Shaping a nanobody against a DUF1292 protein

A cysteine at the end of a strongly acidic loop marks this site on the target, a DUF1292 domain-containing protein from Eubacteriales. Nearby strands and helices mix hydrophobic side chains with further acidic ones.

Target sequence, possibly one domain of the protein: MEKIKFKIEGSEEFDEFFVLASTVVAGCTYLLVTEDEEGDSDCYILLEKTSENMDEIAYEIVEDEVTLGSLSKIFEELIDDISIEQ

Starting nanobody: EVQLLESGGGLVQPGGSLRLSCAASGRSLGLFALAWFRQAPGKERELVSEIGIRNHANYADSVKGRFTISRDNSKNTLYLQMNSLKPEDTAVYYCNAKFMLPPLKGDYWGQGTLVTVSS

Folding the sequences together gives this model.
């Protein structure tokens, strides 16, 4: 699994994450990501931001608890498909 | 909202084996880090083993090589295979699930299953 650089809104630096899953809800793209390939660290959900003036896509870390609650149920089912043992 | 129920405990002789199960209901465990803890009489609860959302396992030194943690998300169940059991492994074993998506919180415990290793 590759670690990918993400431009996070409000940060001058790129953050590096592994992408565990992605989904589109109501036209918005969300990524479930983690800092640790082995999955021992917390996860975050990134909202992909669209900008006409940018050479690259920027992302927002979703912190709204209602939104996180809804998205977590979707991602719980998606990551069951990517958790491969042996 | 998440209910955890352990099973598989019992009385076993030294050198024997047991397999513990922890069945979850209420929601999928896919975004939970899972763990087994144990508490012997008169002692503090201690971590035995843990397994992350990507199935990376860690073990307490006292159980390495003897215990194996695993999870089956399709059955919403956590397991602990305990081999080469010793009297020192006698304890109530607890299942733990911790939600891994801050700032949302979730830290759930089962009621425990007793393991007794005795001649």
């Amino acid at each position: 699994m590759e670690k990918i650089k993400f431009k996070i809104e409000g940060s001058e630096e790129f953050d590096e994450f592994f992408v565990l899953a992605s989904t589109v809800v109501a036209g918005c793209t969300y990524l479930l990501v983690t800092e640790d390939e082995e999955g021992d660290s917390d996860c975050y959900i990134l909202l992909e931001k669209t900008s006409e003036n940018m050479d690259e896509i920027a992302y927002e870390i979703v912190e709204d608890e209602v939104t996180l609650g809804s998205l977590s149920k979707i991602f719980e089912e998606l990551i069951d498909d990517i958790s491969i043992e042996q | 909202e998440v209910q955890l129920l352990e099973s598989g405990g019992g009385l076993v002789q030294p050198g024997g084996s047991l397999r513990l199960s922890c069945a979850a209901s209420g929601r999928s465990l896919g975004l939970f880090a899972l763990a087994w803890f144990r508490q012997a009489p008169g002692k503090e609860r201690e971590l035995v083993s843990e397994i992350g959302i990507r199935n990376h396992a860690n073990y307490a030194d006292s159980v390495k090589g003897r215990f194996t943690i695993s999870r089956d998300n399709s059955k919403n169940t956590l397991y602990l295979q305990m081999n080469s059991l010793k009297p020192e492994d006698t304890a109530v074993y607890y299942c733990n699930a911790k939600f891994m998506l801050p700032p949302l919180k979730g830290d759930y415990w089962g009621q425990g299953t007793l393991v007794t290793v005795s001649s």

Numbering runs sequentially along each chain, without an antibody scheme. All structures and binding effects here are computed rather than measured, so they may be mistaken.

The binder starts with three loops on the target: CDR1 against the helix bearing Ser72 and Glu76, CDR2 against the acidic loop at Glu38 to Asp40, and CDR3 along Cys43 and over Leu68.

What happens with L31I in CDR1 and L104Y in CDR3?

Prediction: The pair scores far below the starting design. The binder's Leu31 rested on target Leu32, Ser72 and Glu76, and its Leu104 on target Glu65 and Leu68. The variant cannot be placed reliably, so either change of shape could be responsible.

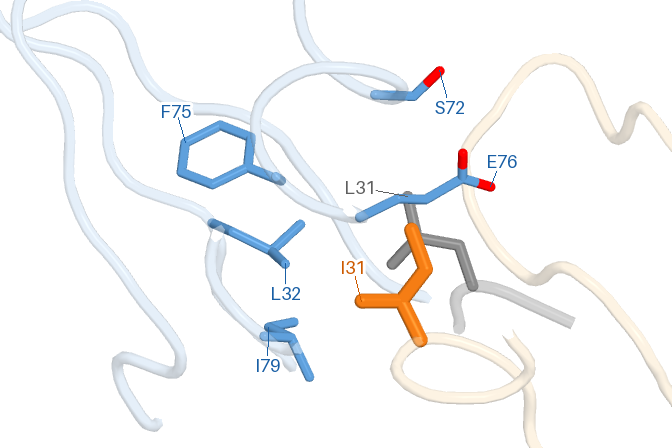
L31I near target Leu32, Ser72 and Glu76, with the old side chain gray, the new one orange and target residues blue. These views use one predicted model apiece and draw its polar contacts as dashes; the text follows the consensus of the predictions, so the two can differ.

How do F99Y and P102A, both in CDR3, fare?

Prediction: They score about level with the start, which stays. The binder's Ala102 keeps proline's contacts with target Asp42 and Tyr44 and adds a backbone hydrogen bond to Cys43. Either ring at binder position 99 only grazes target Ser72 and Glu76, while CDR2 loses contacts with Gly39.

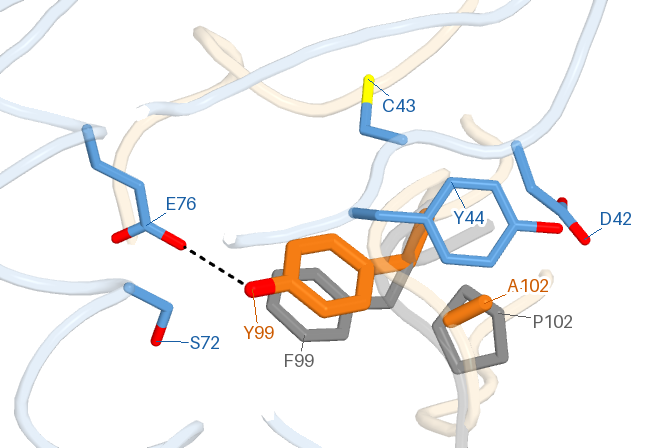
P102A and F99Y with target Asp42, Cys43, Tyr44, Ser72 and Glu76.

What does P102A do alone?

Prediction: It is predicted to strengthen binding and gives the best design so far. Unlike proline, alanine has a backbone NH to donate, which plausibly explains the new hydrogen bond to target Cys43. By comparison, F99Y appears to cancel this gain in the previous round.

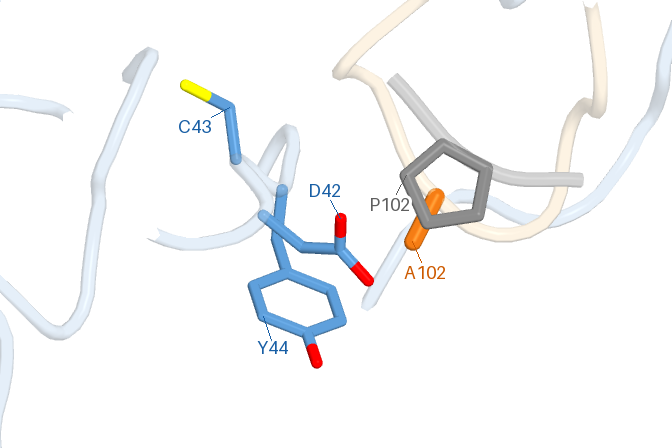
P102A beside target Asp42, Cys43 and Tyr44.

What about R54N in CDR2 with L101W in CDR3?

Prediction: The combination is computed to be strongly unfavorable. The binder's Arg54 lay against target Met1, Leu20 and the acidic loop, and its Leu101 nestled among target Cys43, Tyr44, Ile45, Leu68 and Ser72. No dependable pose remains. Tryptophan may be too large for that space, though losing arginine's reach could also matter.

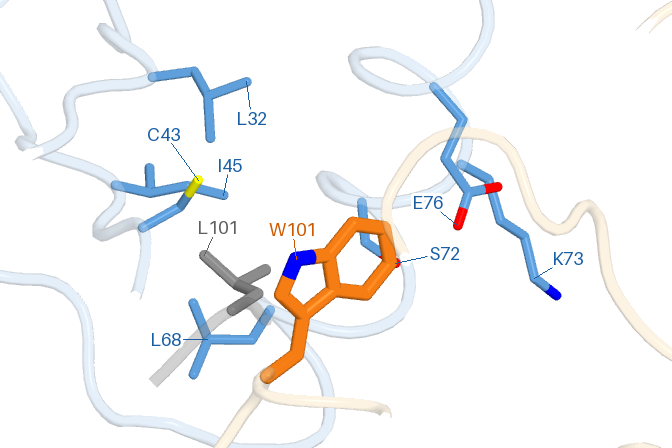
L101W laid onto the earlier design's pose, among target Cys43, Ile45, Leu68 and Ser72.

What follows from replacing two glycines, with G30K in CDR1 and G52Y in CDR2?

Prediction: Binding is predicted to change little, and neither is kept. Where the glycines hardly reached the target, binder Lys30 forms a salt bridge with target Asp80 and binder Tyr52 covers target Glu38 to Asp40. Neighboring CDR2 residues lose contacts with that loop, perhaps offsetting the additions.

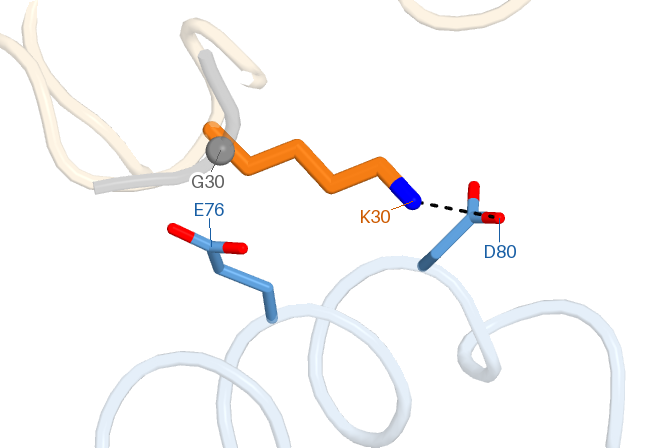
G30K with target Glu76 and Asp80.

How does histidine at the first of those positions, G30H, compare?

Prediction: It scores about the same as the best design so far and is left out. The histidine leans on target Glu76 and hydrogen-bonds to Asp80, but the binder's framework residue Asn73 loses its own bond to that aspartate, suggesting an even trade.

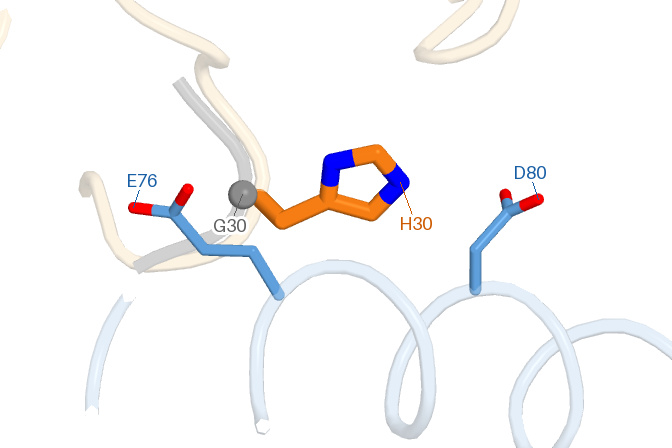
G30H with target Glu76 and Asp80.

What if the same glycines take opposite charges, G30D and G52R?

Prediction: This variant scores far below the best design so far. Binder Arg52 gains a salt bridge with target Asp40, but binder Ile53 and Arg54 lose packing on the acidic loop. Binder Asp30 also sits close to the like-charged target Asp80. Repulsion, crowding or both may outweigh the bridge.

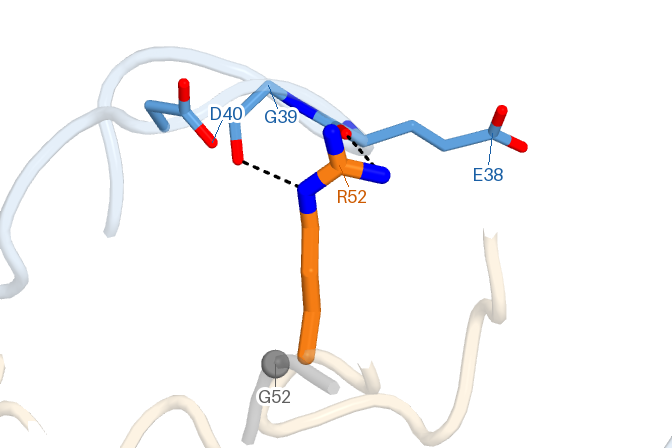
G52R against target Glu38, Gly39 and Asp40.

Where do G52S in CDR2 and M100K in CDR3 lead?

Prediction: Together they are computed to be favorable, and both are carried forward. Binder Ser52 hydrogen-bonds to the backbone of target Glu38. Methionine rested on target Ser41, whereas lysine forms a salt bridge with Asp42 and bonds to the backbone of Asp40, keeping the backbone pairing with Cys43. Both new donors suit an acidic loop, and the round does not separate their contributions.

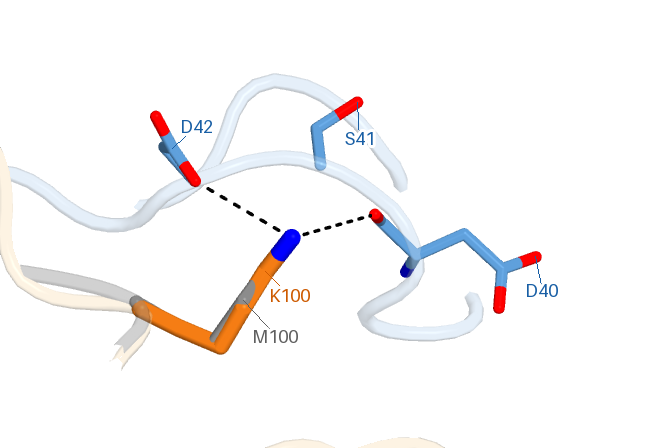
M100K beside target Asp40, Ser41 and Asp42.

What is the effect of S28A and L31S in CDR1?

Prediction: They are predicted to weaken binding greatly. The binder's Ser28 and Leu31 both touched target Glu76, with the leucine also reaching Leu32 and Ser72, and the variant finds no convincing placement. A small polar serine at position 31 probably cannot replace that packing, although two residues change at once.

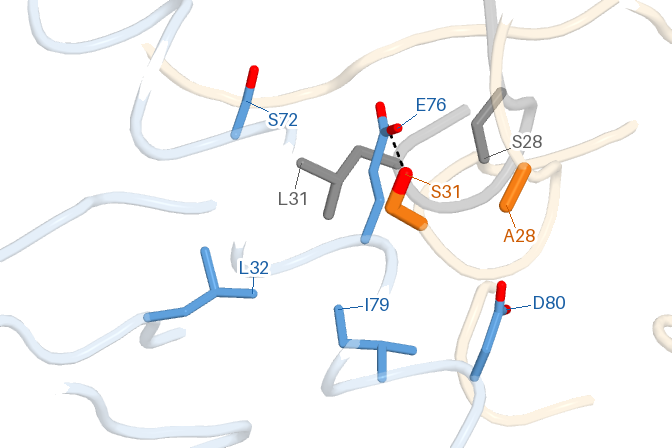
L31S and S28A near target Leu32, Ser72, Glu76 and Ile79.

And R27L with L31Y, in the same loop?

Prediction: The result falls far below the best design so far. Binder Arg27 made a hydrogen bond to target Ser72 and a salt bridge with Glu76, which a leucine side chain cannot do. Tyrosine may also crowd the space that binder Leu31 filled. With no trustworthy pose, the causes stay unresolved.

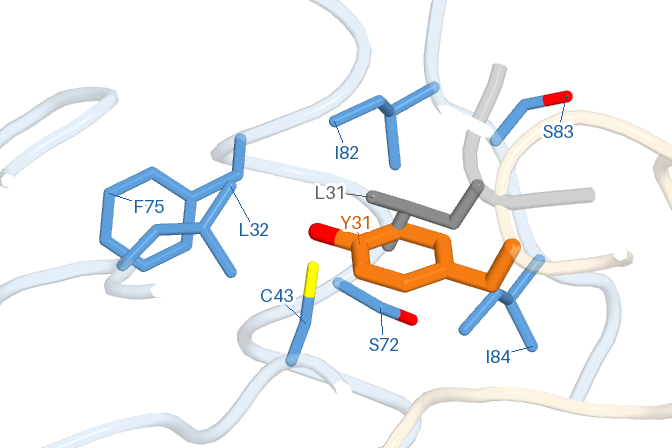
L31Y among target Leu32, Cys43, Ser72 and Phe75.

How does the design respond to I53Y and N58K in CDR2?

Prediction: It scores above the best design so far, and both mutations stay. Isoleucine only brushed the target, but binder Tyr53 lies against target Gly39 and Cys43 and hydrogen-bonds to Thr34 and the backbone of Ser41. Binder Lys58 forms a salt bridge with target Asp40, where asparagine had no steady contact. Either or both may supply the gain.

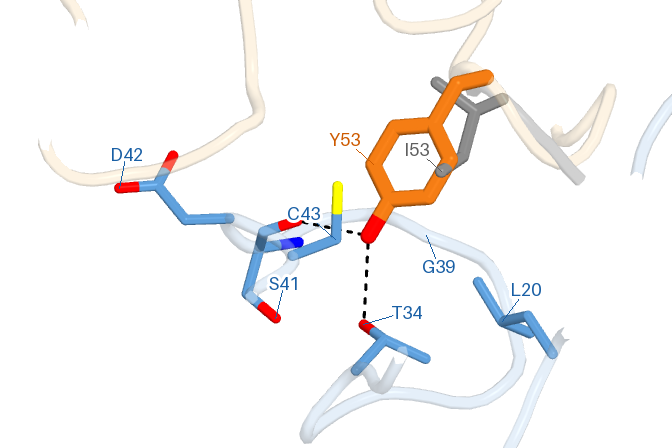
I53Y with target Thr34, Gly39, Ser41 and Cys43.

What comes of L31A in CDR1 with S52G in CDR2?

Prediction: The pair is computed to be highly unfavorable. Alanine shortens a side chain that touched target Ser72, Glu76 and Ile79, glycine removes the serine that bonded to Glu38, and the pose becomes uncertain. Earlier designs dock with glycine at binder position 52, so suspicion falls mainly on L31A.

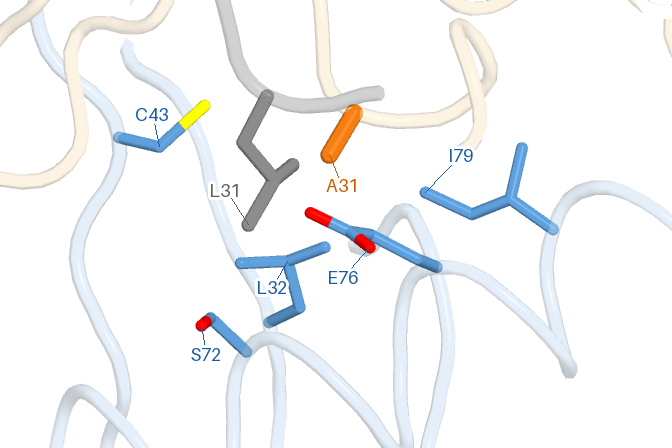
L31A near target Leu32, Ser72, Glu76 and Ile79.

What do two tyrosines, R54Y in CDR2 and F99Y in CDR3, bring?

Prediction: They are predicted to weaken binding. Binder Tyr54 bonds to the target backbone from Asp36 to Gly39, where arginine bonded at Glu37, while binder Tyr99 remains peripheral. However, binder Arg27 loses its hydrogen bond to target Ser72, and binder Ser52 its bond to target Glu38. The new contacts may come at the expense of established ones.

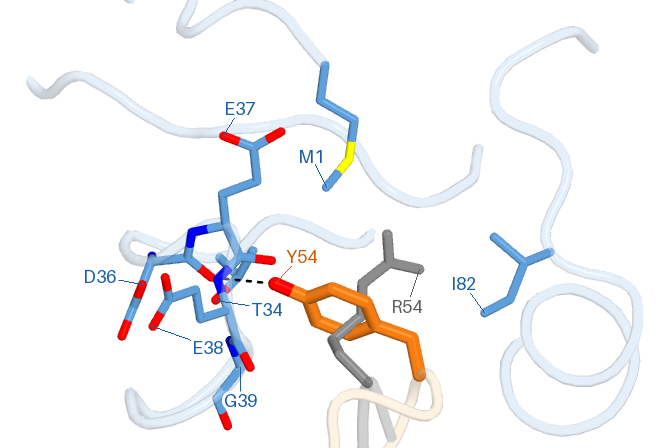
R54Y with target Met1 and Asp36 through Gly39.

How does L31F perform by itself?

Prediction: It scores below the best design so far. The ring keeps leucine's contacts and adds target Leu32, Cys43 and Phe75, yet binder Arg27 and Ser52 lose hydrogen bonds. The extra bulk may shift the nanobody enough to disturb both CDR1 and CDR2.

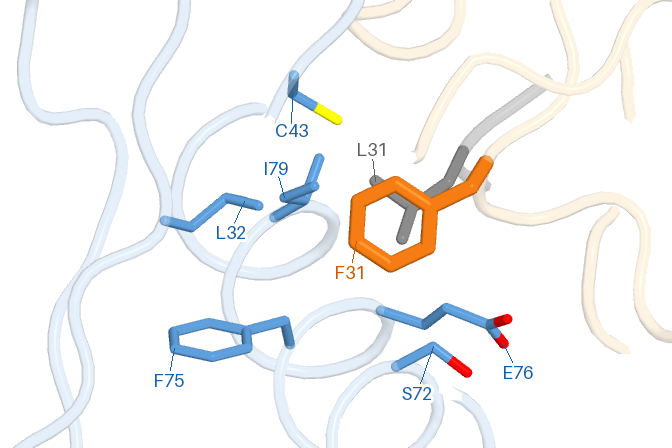
L31F among target Leu32, Cys43, Ser72, Phe75, Glu76 and Ile79.

What about A33I in CDR1?

Prediction: The mutation is computed to be roughly neutral and is not adopted. Isoleucine reaches target Asp40, where alanine made no steady contact, but a hydrocarbon offers a carboxylate little. Binder His56 also loses its hydrogen bond to target Glu38.

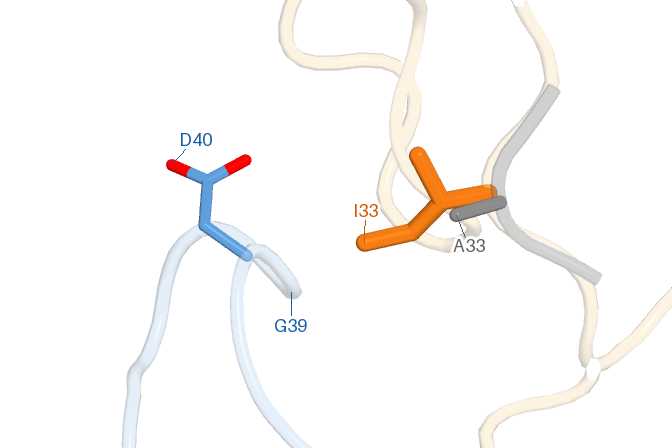
A33I beside target Gly39 and Asp40.

What does G30H do in the current design?

Prediction: Again it scores about level, so glycine stays. The histidine rests on target Glu76, this time without bonding to Asp80. That extra touch on the helix seems to add little.

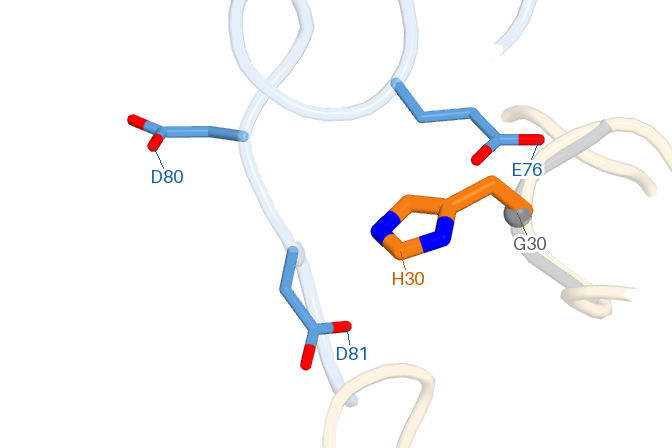
G30H near target Glu76, Asp80 and Asp81.

How does S28A fare alone?

Prediction: Predicted binding is essentially unchanged, and serine is retained. Alanine gives up a hydrogen bond to target Glu76, which therefore looks dispensable. This points to L31S as the likelier cause of the earlier drop with S28A, although the surrounding design has since changed.

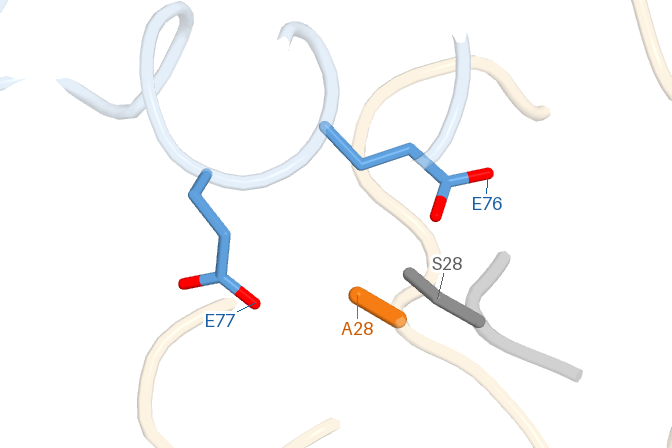
S28A with target Glu76 and Glu77.

What happens when L31H in CDR1 accompanies P103R in CDR3?

Prediction: Binding is predicted to weaken sharply. Binder Leu31 sat against target Ser72, Glu76 and Ile79, and binder Pro103 against target Glu63 and Leu68. The variant has no reliable pose. Both mutations put polar groups in place of nonpolar packing, and removing proline may also loosen CDR3.

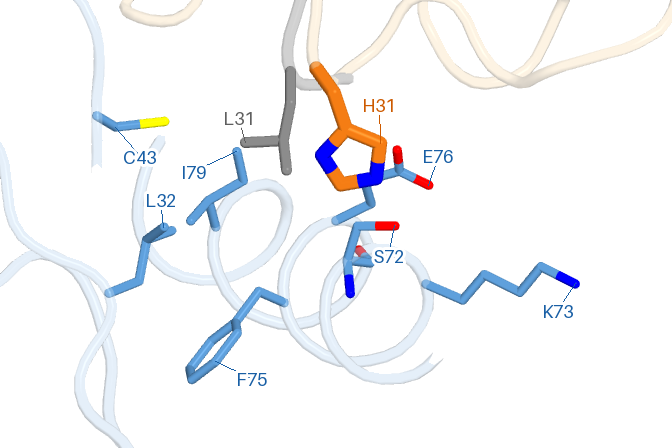
L31H laid onto the earlier design's pose, near target Leu32, Ser72, Glu76 and Ile79.

What do S52H and R54H in CDR2 produce?

Prediction: They score far below the best design so far. Binder His52 bonds to the backbone of target Gly39 instead of Glu38. Binder His54 keeps the bond to target Glu37 but loses arginine's packing on Leu20 and Gly39. Binder Glu50 also ends up near the like-charged target Asp40, so the two rings may fit this loop poorly.

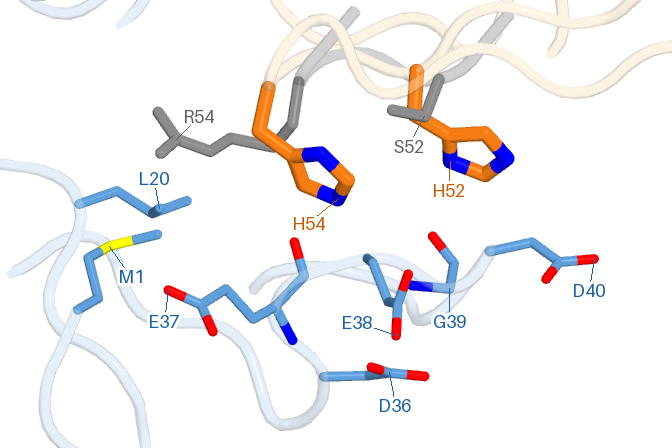
R54H and S52H with target Leu20 and Asp36 through Asp40.

The best design overall carries G52S, I53Y, N58K, M100K and P102A. It scores far above the start, and its interface is predicted with confidence.

Final sequence: EVQLLESGGGLVQPGGSLRLSCAASGRSLGLFALAWFRQAPGKERELVSEISYRNHAKYADSVKGRFTISRDNSKNTLYLQMNSLKPEDTAVYYCNAKFKLAPLKGDYWGQGTLVTVSS

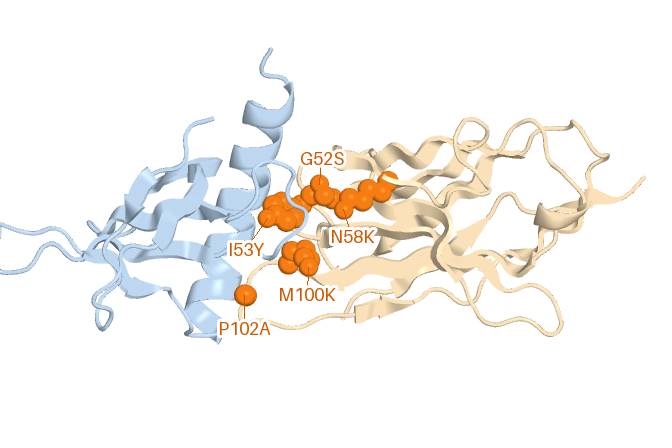
The final complex, with the target pale blue, the binder pale orange and side chains that differ from the start as orange spheres.

Against this target, the predictions favor a CDR3 that pairs its backbone with target Cys43 through binder positions 100 and 102. Alanine in place of proline at 102 is the only gain traced to a single mutation. Binder Leu101, Pro103 and Leu104 cover the patch around target Leu68 and look worth keeping, though each is changed only alongside another residue.

At the acidic loop, the predictions favor well-placed donors and positive charges: a small serine at binder position 52, tyrosine at 53, arginine at 54, and lysines at 58 and 100 facing target Asp40 and Asp42. This evidence also comes from paired mutations. At the helix, they favor leucine at binder position 31, since every variant replacing it scores lower, with binder Arg27 retained opposite target Glu76.

The predictions argue against shrinking or enlarging the binder's Leu31, and more tentatively against putting acidic residues near the target's own or adding bulk that displaces existing hydrogen bonds. Extra contacts from binder positions 30 and 33 bring no computed benefit.